User: I'd like to understand which surface of this target a binder covers, and what makes a design better against it. The target is the DUF732 domain-containing protein from Mycobacteriaceae, and the binder is a nanobody.
Target sequence: MLMSCVALTLIVAPSAHADSEDFVDYIASRGEATKGMEYEIIDLGQAICGMFQAGGTVDDVWDTLTQRNNAAWIVGSINYLCPDYLYLLD
Starting binder sequence: QVQLVESGGGLVQPGGRLRLSCAASGFTFRTKVYQWYRQSPGTERELVAAISYSDDGTDYGDSVKGRFTISRDNAKTTVYLEMNSLKPEDTATYYCSARAYFILYWGRGTQVTVSS

Backbone model:
């Protein structure tokens, strides 16, 4: 009989999803609107992490953002979405 | 050039109502998160209300919840803030804001004064 393609689905609960909820809560604690727009908040945080992935510095990200509180977005993104970049906060 | 132009501010008695408008131009209206912030002298700007672009989700500052309503009209490229049961504490400059990914745009503000 013909061999069928076995889809191996290893469902690992993504820690990034749990970290994403904590990220949104952190951003809300800094006075930003988040209810009903959690995906928009997470998208911006992930974009900030993408700049670090591409070799950007905190100054590069700061100069790109014009948010009310750039520090909250940078600190939050690193702590909750891309902690491999924690060394940039020194 | 992006423009956010607020209107509808003024002097109103406690318990009164006002409707603020924010006319937006210079970018794609539907793909932005729109917000109202306010600032009194000696304070930082505080969130009043926000409306998402994806599911029309809304968020409100605790002090205005139940009294204020944010909405938008995509055809008129305008964001609204309906303010009811106004209190002297609501006296502030009200700013319209649009978040376009990394960039946060601001209007010049409109004054709301609730005088006892």
């Amino acid at each position: 009989m013909l061999m069928s393609c076995v889809a191996l689905t290893l469902i690992v609960a993504p820690s990034a999803h749990a970290d994403s909820e904590d990220f949104v809560d952190y951003i809300a604690s800094r006075g930003e609107a988040t209810k009903g727009m959690e995906y928009e908040i997470i998208d911006l945080g992930q974009a900030i992490c993408g700049m670090f992935q591409a070799g950007g510095t905190v100054d590069d990200v700061w100069d790109t953002l014009t948010q009310r509180n750039n520090a909250a977005w940078i600190v939050g993104s690193i702590n909750y979405l891309c902690p491999d970049y924690l060394y940039l906060l020194d | 050039q992006v423009q956010l132009v607020e209107s509808g501010g003024g002097l109103v008695q406690p318990g009164g109502r006002l409707r603020l408008s924010c006319a937006a131009s210079g970018f794609t209206f539907r793909t932005k998160v729109y917000q109202w912030y306010r600032q009194s002298p000696g304070t930082e700007r505080e969130l009043v209300a926000a409306i998402s672009y994806s599911d029309d989700g809304t968020d409100y500052g605790d002090s205005v919840k139940g009294r204020f309503t944010i909405s938008r009209d995509n055809a008129k490229t305008t964001v609204y803030l309906e303010m009811n049961s106004l209190k002297p504490e609501d006296t502030a400059t009200y700013y319209c804001s649009a978040r376009a990914y990394f960039i946060l745009y601001w209007g010049r503000g409109t004054q709301v004064t609730v005088s006892s």

Reply: Numbering both chains sequentially as shown, the binder covers three neighbouring stretches of the target. One is the loop Gly31 to Met37, which carries Glu32 and Lys35. The next is a helix whose Glu40, Leu44, Ala47 and Met51 face the binder. The last is Thr64 and the loop Leu65 to Arg68. In the starting model, the binder's CDR2 lies over the first loop and Glu40, while its CDR3 covers the helix and the second loop. The structures are modelled, and whether a substitution strengthens, weakens or preserves binding was likewise judged by computation, not measurement; real binding is unknown. A variant is carried forward only if it is predicted to beat the best design so far.

User: The first round pairs two CDR2 substitutions, G57D and D59N. Does this variant retain less predicted affinity than the best design so far, which is still the start?

Reply: Yes, it is predicted to retain far less. The binder's Asp59 packs on the target's Ala33 and Lys35, and its side chain hydrogen-bonds to the backbone of Thr34 and Lys35. Gly57 only grazes Lys35, Gly36 and Met37. The variant has no reliably modelled placement. Asn59 gives up a negative charge beside Lys35, which may matter, but G57D changed too, so the blame can't be assigned.

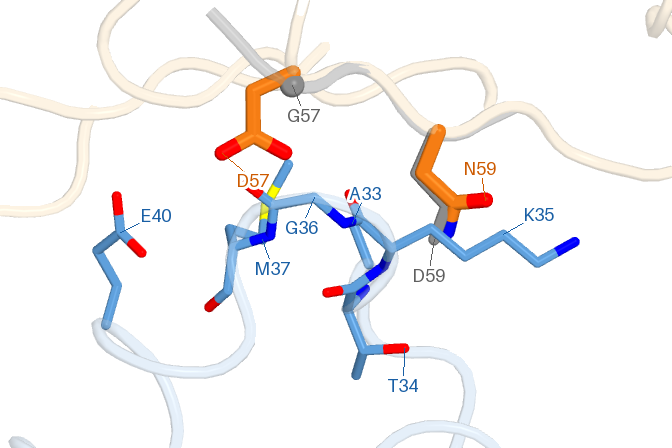
G57D and D59N, with the new side chains in orange, the old in gray and the target's Ala33 to Met37 and Glu40 in blue, the variant laid onto the earlier design's pose. Only one of the repeated predictions is pictured each time, with dashes for its possible hydrogen bonds; the text follows the consensus of the predictions, so the two can differ.

User: Next come S52T in CDR2 and F102L in CDR3. If these were the only differences from the best design so far, would predicted binding remain the same?

Reply: No, it would be expected to decrease greatly. Ser52 packs on the target's Met37. Phe102 covers Leu44, Ala47, Met51, Thr64 and Leu65, while its backbone hydrogen-bonds with Thr66 and Gln67. The model gives the variant no dependable pose, so the new contacts are unknown. Leucine is still greasy but smaller and not aromatic, perhaps a poorer cover for that patch; S52T may equally be at fault.

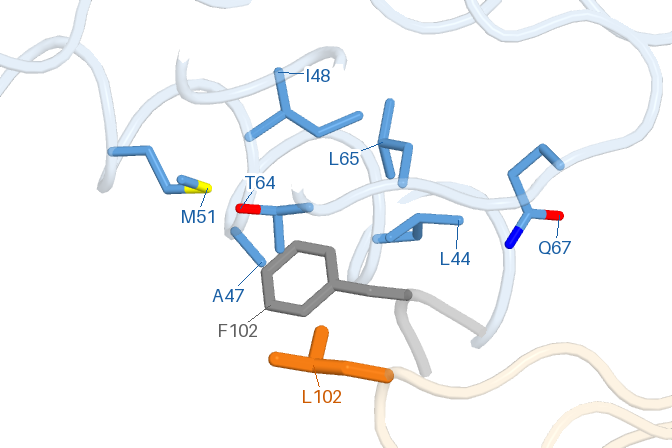
F102L beside the target's Leu44, Ala47, Met51, Thr64 and Leu65, laid onto the earlier design's pose.

User: This round combines Y53A in CDR2 with F102I in CDR3. Is predicted binding tightened or loosened?

Reply: Seemingly neither; the prediction is about level, and the best design so far stays as it was. Tyr53 packed on the target's Glu40, and Ala53 merely grazes it. Ile102 keeps Leu44, Leu65 and the backbone bond to Gln67, but loses its other packing and the bond with Thr66. Elsewhere, the binder's Tyr37 gains a hydrogen bond to Glu32, which may offset some of the loss.

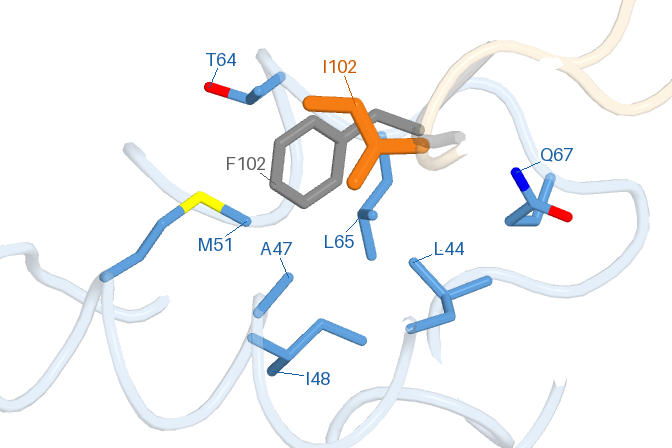
F102I beside the target's Leu44, Ala47, Met51, Thr64, Leu65 and Gln67.

User: Now D59N returns, this time with L104I in CDR3. Does the variant retain less predicted affinity than the best design so far?

Reply: Yes, far less by prediction. Asp59 again starts with its packing on Ala33 and Lys35 and its bonds to the loop backbone. Leu104 packs on the target's Gln67 and Arg68, and its backbone bonds to Thr66. No trustworthy pose emerges for the variant. Losing the charge near Lys35 is again a plausible cause, though L104I shares the suspicion.

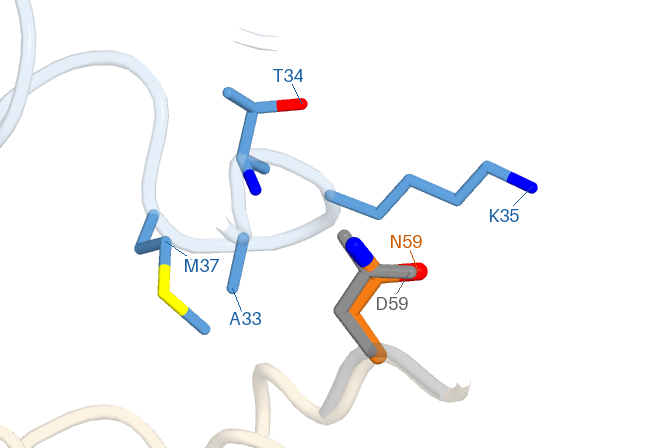
D59N beside the target's Ala33, Thr34, Lys35 and Met37, laid onto the earlier design's pose.

User: Two CDR2 substitutions follow, Y53L and G57V. If they were the only differences, would predicted binding remain the same?

Reply: No, a large decrease is expected. Before the change, Tyr53 packs on the target's Glu40 and Gly57 lightly meets Lys35, Gly36 and Met37. Where the new side chains settle is not modelled with confidence. Both are bulky and greasy beside a partly charged surface, a possible mismatch, but the two effects can't be separated.

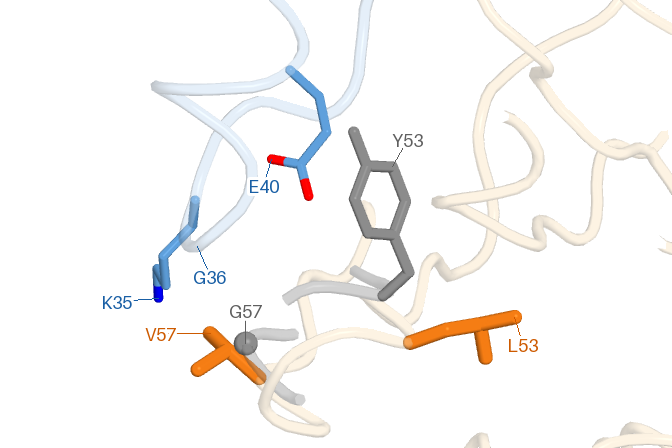
Y53L and G57V near the target's Lys35, Gly36 and Glu40.

User: What about A50P in CDR2 with R99K in CDR3? Is predicted binding tightened or loosened?

Reply: Loosened, and by a wide margin, according to the model. Ala50 packs on the target's Met37, and Arg99 forms a salt bridge with Glu32. Lysine keeps the positive charge, so lost charge can't be the explanation here. Proline restricts the backbone, which may disturb CDR2, but with no firm pose this remains a guess.

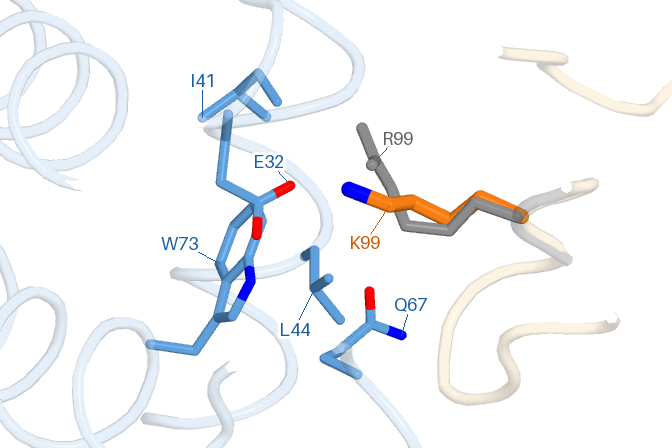
R99K near the target's Glu32, Leu44 and Gln67, laid onto the earlier design's pose.

User: The next pair is Y53A and S54H, neighbours in CDR2. Does the variant retain less predicted affinity than the best design so far?

Reply: No, it is predicted to hold more, so both substitutions carry forward. Tyr53's packing on the target's Glu40 gives way to a hydrogen bond from Ala53's backbone to the same residue. His54 touches Glu40 only lightly, as Ser54 did. In CDR3, Tyr101 also gains a backbone bond to Gln67. The added bonds may contribute, but neither substitution can claim the gain alone.

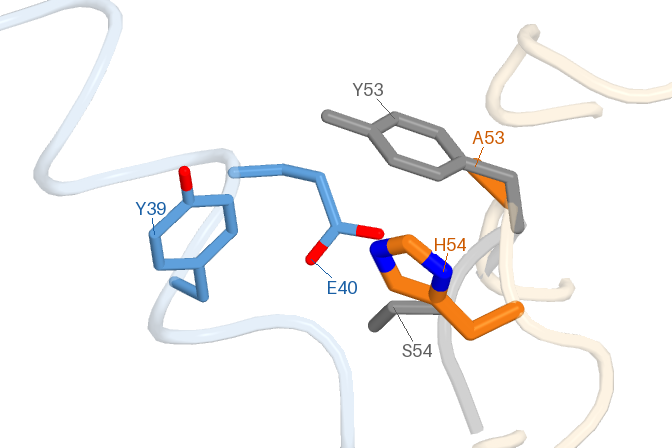
Y53A and S54H near the target's Tyr39 and Glu40.

User: With Ala53 and His54 now in place, consider R99T and L104E in CDR3. If they were the only differences, would predicted binding remain the same?

Reply: No, it would be expected to fall sharply. In the current best, Arg99 pairs with the target's Glu32 and also hydrogen-bonds to Gln67. Leu104 packs on Gln67 and Arg68 and bonds to Thr66 through its backbone. The variant lacks a credible pose. Threonine has no charge to offer Glu32, a likely cost, though L104E also puts a charge in place of a greasy side chain.

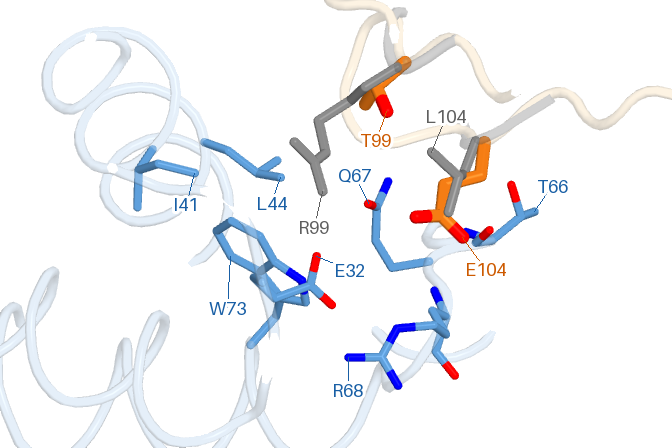
R99T and L104E near the target's Glu32, Thr66, Gln67 and Arg68, laid onto the earlier design's pose.

User: Then Q35M in CDR1 joins D59E in CDR2. Is predicted binding tightened or loosened?

Reply: Loosened, again heavily, by prediction. Gln35 lightly touches the target's Glu32 and Ala33, while Asp59 holds the loop at Ala33, Thr34 and Lys35. Glutamate keeps the negative charge but is longer, so it may not fit where aspartate does. Q35M could also be responsible, and no well-supported pose exists to settle it.

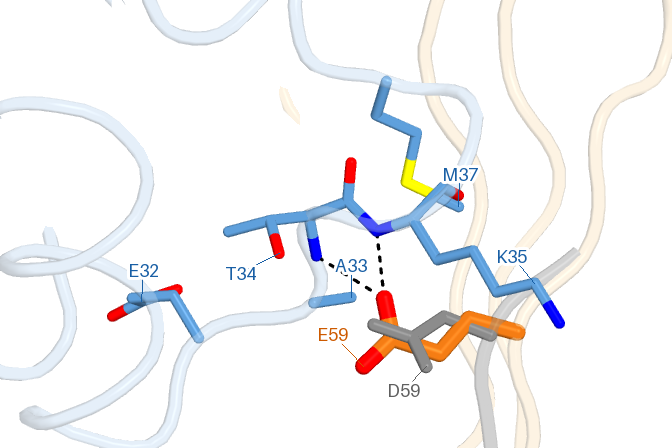
D59E near the target's Glu32, Ala33, Thr34, Lys35 and Met37.

User: R99T comes back, now with L104F. Does this variant retain less predicted affinity than the best design so far?

Reply: Yes, much less in the prediction. The same contacts are at stake: Arg99 with Glu32 and Gln67, and Leu104 with Thr66, Gln67 and Arg68. The modelled placement can't be relied on. Losing Arg99's charge opposite Glu32 fits the result, but phenylalanine is also larger than leucine, so position 104 may contribute.

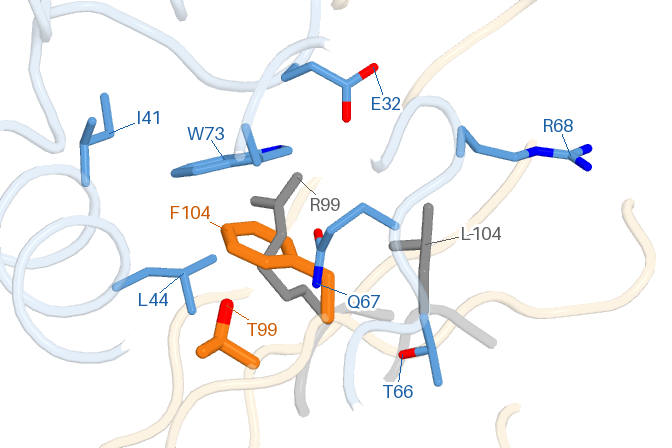
R99T and L104F near the target's Glu32, Thr66, Gln67 and Arg68.

User: Back in CDR2, this round makes S52F and T58L. If these were the only differences, would predicted binding remain the same?

Reply: No, a steep decrease is expected. The small Ser52 packs on the target's Met37, and Thr58 barely meets Lys35. Phenylalanine is much bigger than serine and may not fit, but the uncertain pose and the accompanying T58L leave that open.

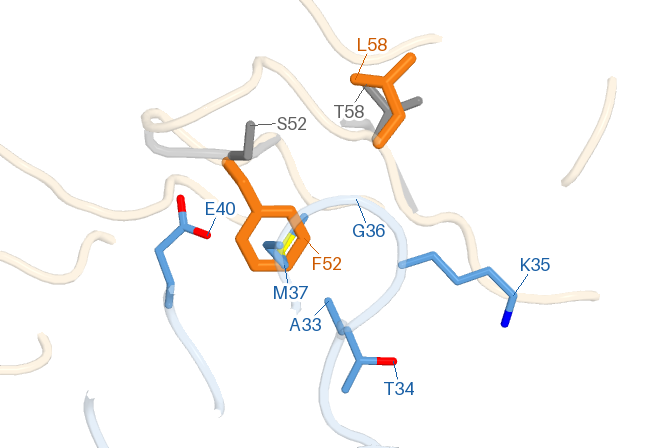
S52F and T58L near the target's Lys35, Gly36 and Met37, laid onto the earlier design's pose.

User: Q35M appears again, with H54Y this time. Is predicted binding tightened or loosened?

Reply: Loosened considerably, by the look of the model. Gln35 has only slight contact with the target's Glu32 and Ala33, and His54 has little more with Glu40. Such small contacts don't explain so large a drop, and no secure pose shows what replaces them.

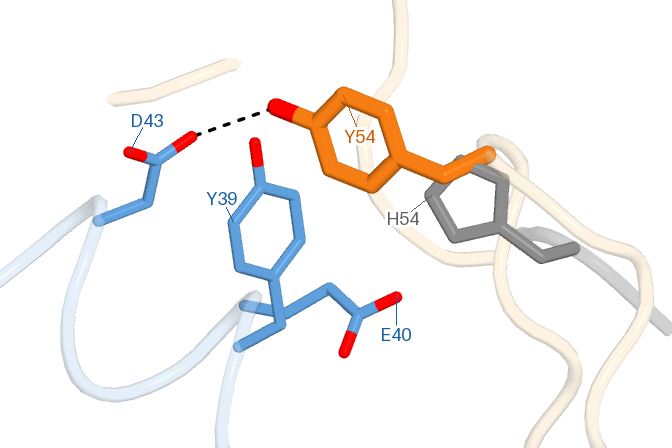
H54Y near the target's Tyr39, Glu40 and Asp43.

User: Two CDR3 substitutions now, Y101A and I103L. Does the variant retain less predicted affinity than the best design so far?

Reply: No, it is predicted to retain about the same, so the best design so far is unchanged. Tyr101's backbone bond to the target's Gln67 disappears, leaving Ala101 with faint contact to Leu44 and Gln67. In return, Leu103 packs on Thr66, and the binder's Phe102 gains packing on Ile48. These losses and gains may roughly cancel.

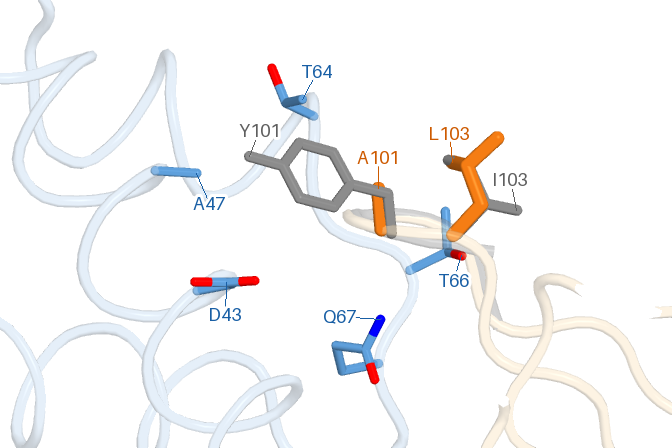
Y101A and I103L near the target's Asp43, Ala47, Thr66 and Gln67.

User: G57L in CDR2 is next, with F102L in CDR3. If they were the only differences, would predicted binding remain the same?

Reply: No, it is predicted to decrease greatly. Leu57 does pack on the target's Gly36, and Leu102 keeps both its backbone bonds. But of Phe102's packing only Leu44 remains, Asp59 no longer packs on Ala33, and Tyr101 loses its bond to Gln67. New contacts from the binder's Val33 to Met37 and Tyr37 to Glu32 evidently don't compensate. The lost greasy packing is a likely factor, not a proven one.

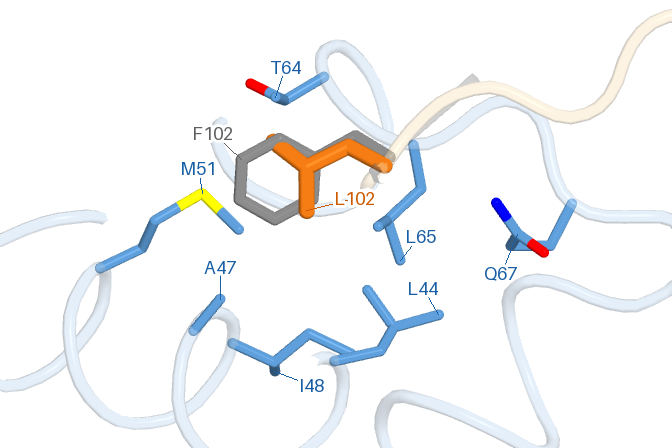
F102L near the target's Leu44, Ala47, Met51, Thr64 and Leu65.

User: Then G57Q with R99I. Is predicted binding tightened or loosened?

Reply: Loosened, and strongly, in the prediction. Gly57 has light contact with Lys35, Gly36 and Met37 on the target; Arg99 has its salt bridge with Glu32 and its bond to Gln67. Isoleucine can make neither of those with its side chain, which probably hurts, but G57Q came along and the variant's pose is unresolved.

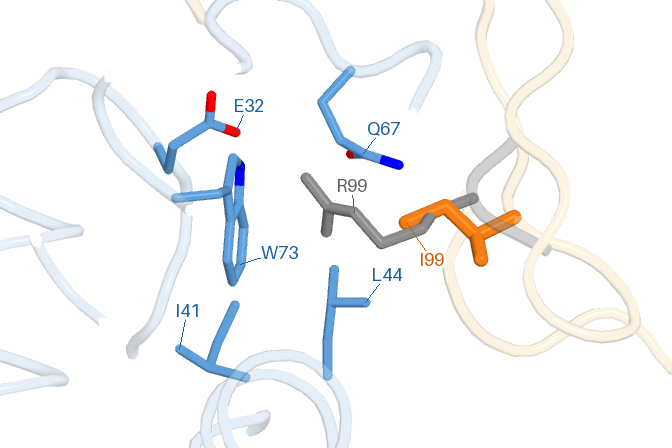
R99I near the target's Glu32, Leu44 and Gln67, laid onto the earlier design's pose.

User: F102L is tried again, beside A50G in CDR2. Does the variant retain less predicted affinity than the best design so far?

Reply: No, it is expected to retain about the same, which doesn't displace the best design so far. Gly50 only skims the target's Ala33 and Met37. Leu102 still packs on Leu44, Met51 and Leu65 and keeps both backbone bonds. Tyr101 loses its bond to Gln67, but Gln35 now packs on Ala33, and Tyr37 bonds to Glu32 and the backbone of Gly31. Those gains may balance the losses.

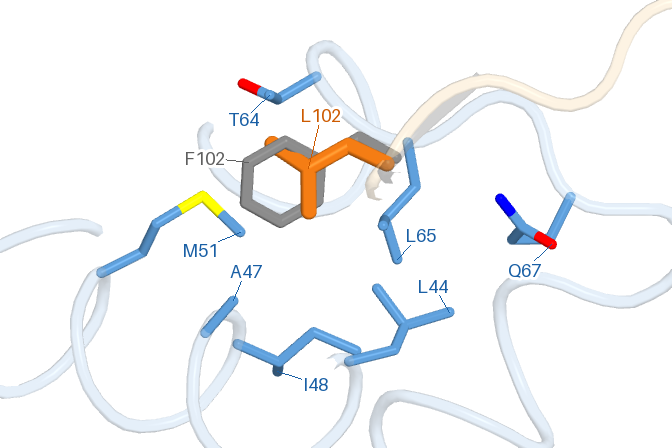
F102L near the target's Leu44, Met51, Leu65 and Gln67.

User: This round changes CDR3 twice, with F102I and L104I. If these were the only differences, would predicted binding remain the same?

Reply: No, a large decrease is predicted. Ile102 keeps Leu44, Thr64, Leu65 and the bond to Gln67, but loses Ala47, Met51 and the bond with Thr66. Ile104 keeps its bond to Thr66 and its packing on Gln67, losing only Arg68. F102I came out level beside Y53A, so its lost contacts don't fully explain this drop.

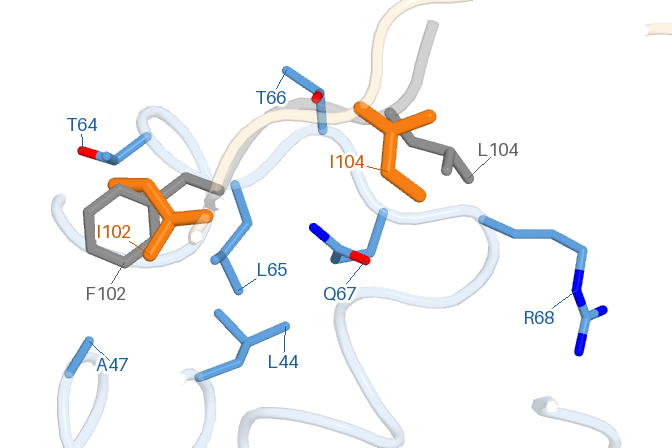
F102I and L104I near the target's Leu44, Thr66, Gln67 and Arg68.

User: And Y101F with L104V, also in CDR3? Is predicted binding tightened or loosened?

Reply: Tightened, by the look of the model, and both substitutions carry forward. Phe101 packs on the target's Asp43, Leu44 and Ala47 while keeping its backbone bond to Gln67. Val104 keeps its bond to Thr66 and its packing on Gln67, though it gives up Arg68. Tyr37 also gains a bond to the backbone of Gly31. Phenylalanine's less polar ring probably suits Leu44 and Ala47, but L104V may share the credit.

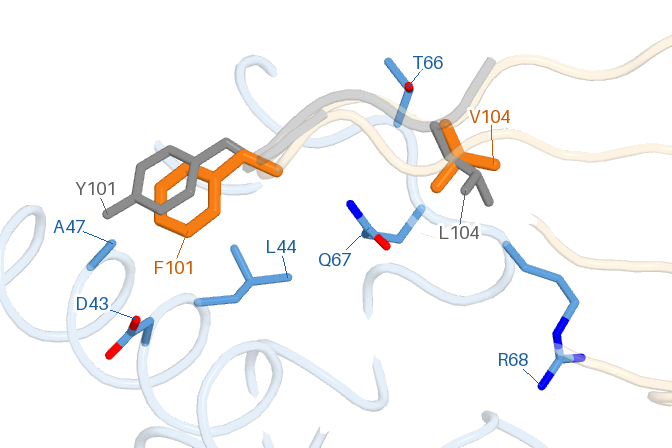
Y101F and L104V near the target's Asp43, Leu44, Ala47, Thr66 and Gln67.

User: Which design finishes best, and what does this target want from a binder?

Reply: The overall best carries Y53A, S54H, Y101F and L104V. It is predicted to bind far better than the start, with moderate confidence in its modelled interface.
Final binder sequence: QVQLVESGGGLVQPGGRLRLSCAASGFTFRTKVYQWYRQSPGTERELVAAISAHDDGTDYGDSVKGRFTISRDNAKTTVYLEMNSLKPEDTATYYCSARAFFIVYWGRGTQVTVSS

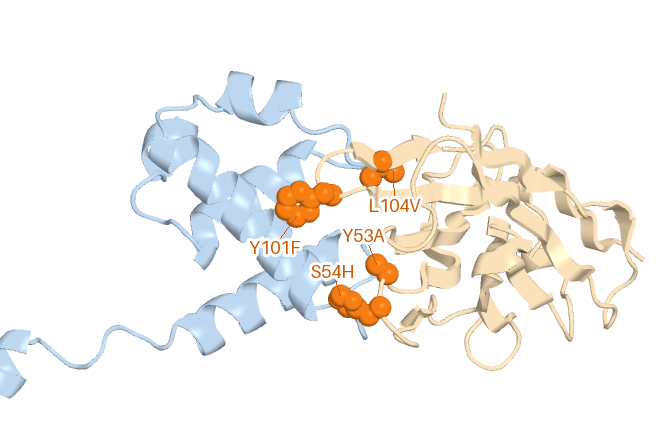
The whole final complex, with the target in pale blue, the binder in pale orange and the side chains that differ from the start as orange spheres.

User: So which positions carry the interface, and what should I avoid?

Reply: The predictions favor keeping Asp59 against the loop at Ala33 to Lys35, and Arg99 opposite Glu32. Every variant altering either fell far behind, even D59E and R99K, which preserve charge; each had a partner substitution, so the case is strong but not isolated.

Over the helix, they favor greasy side chains: an aromatic at 101, and preferably Phe102, although leucine or isoleucine at 102 sometimes came out level. Position 104 appears to accept valine; isoleucine, phenylalanine and glutamate all appeared in much weaker variants, again with partners.

In CDR2, small residues look safest near Met37: alanine or glycine at 50, serine at 52 and glycine at 57. Proline at 50, and anything larger at 52 or 57, is best avoided on this evidence. Tyr53 seems dispensable, since alanine there was level in one pairing and better in another. Q35M is also a poor bet, though its contacts don't say why. One untested concern remains: the binder's Lys65 sits near the target's Lys35, and like charges repel.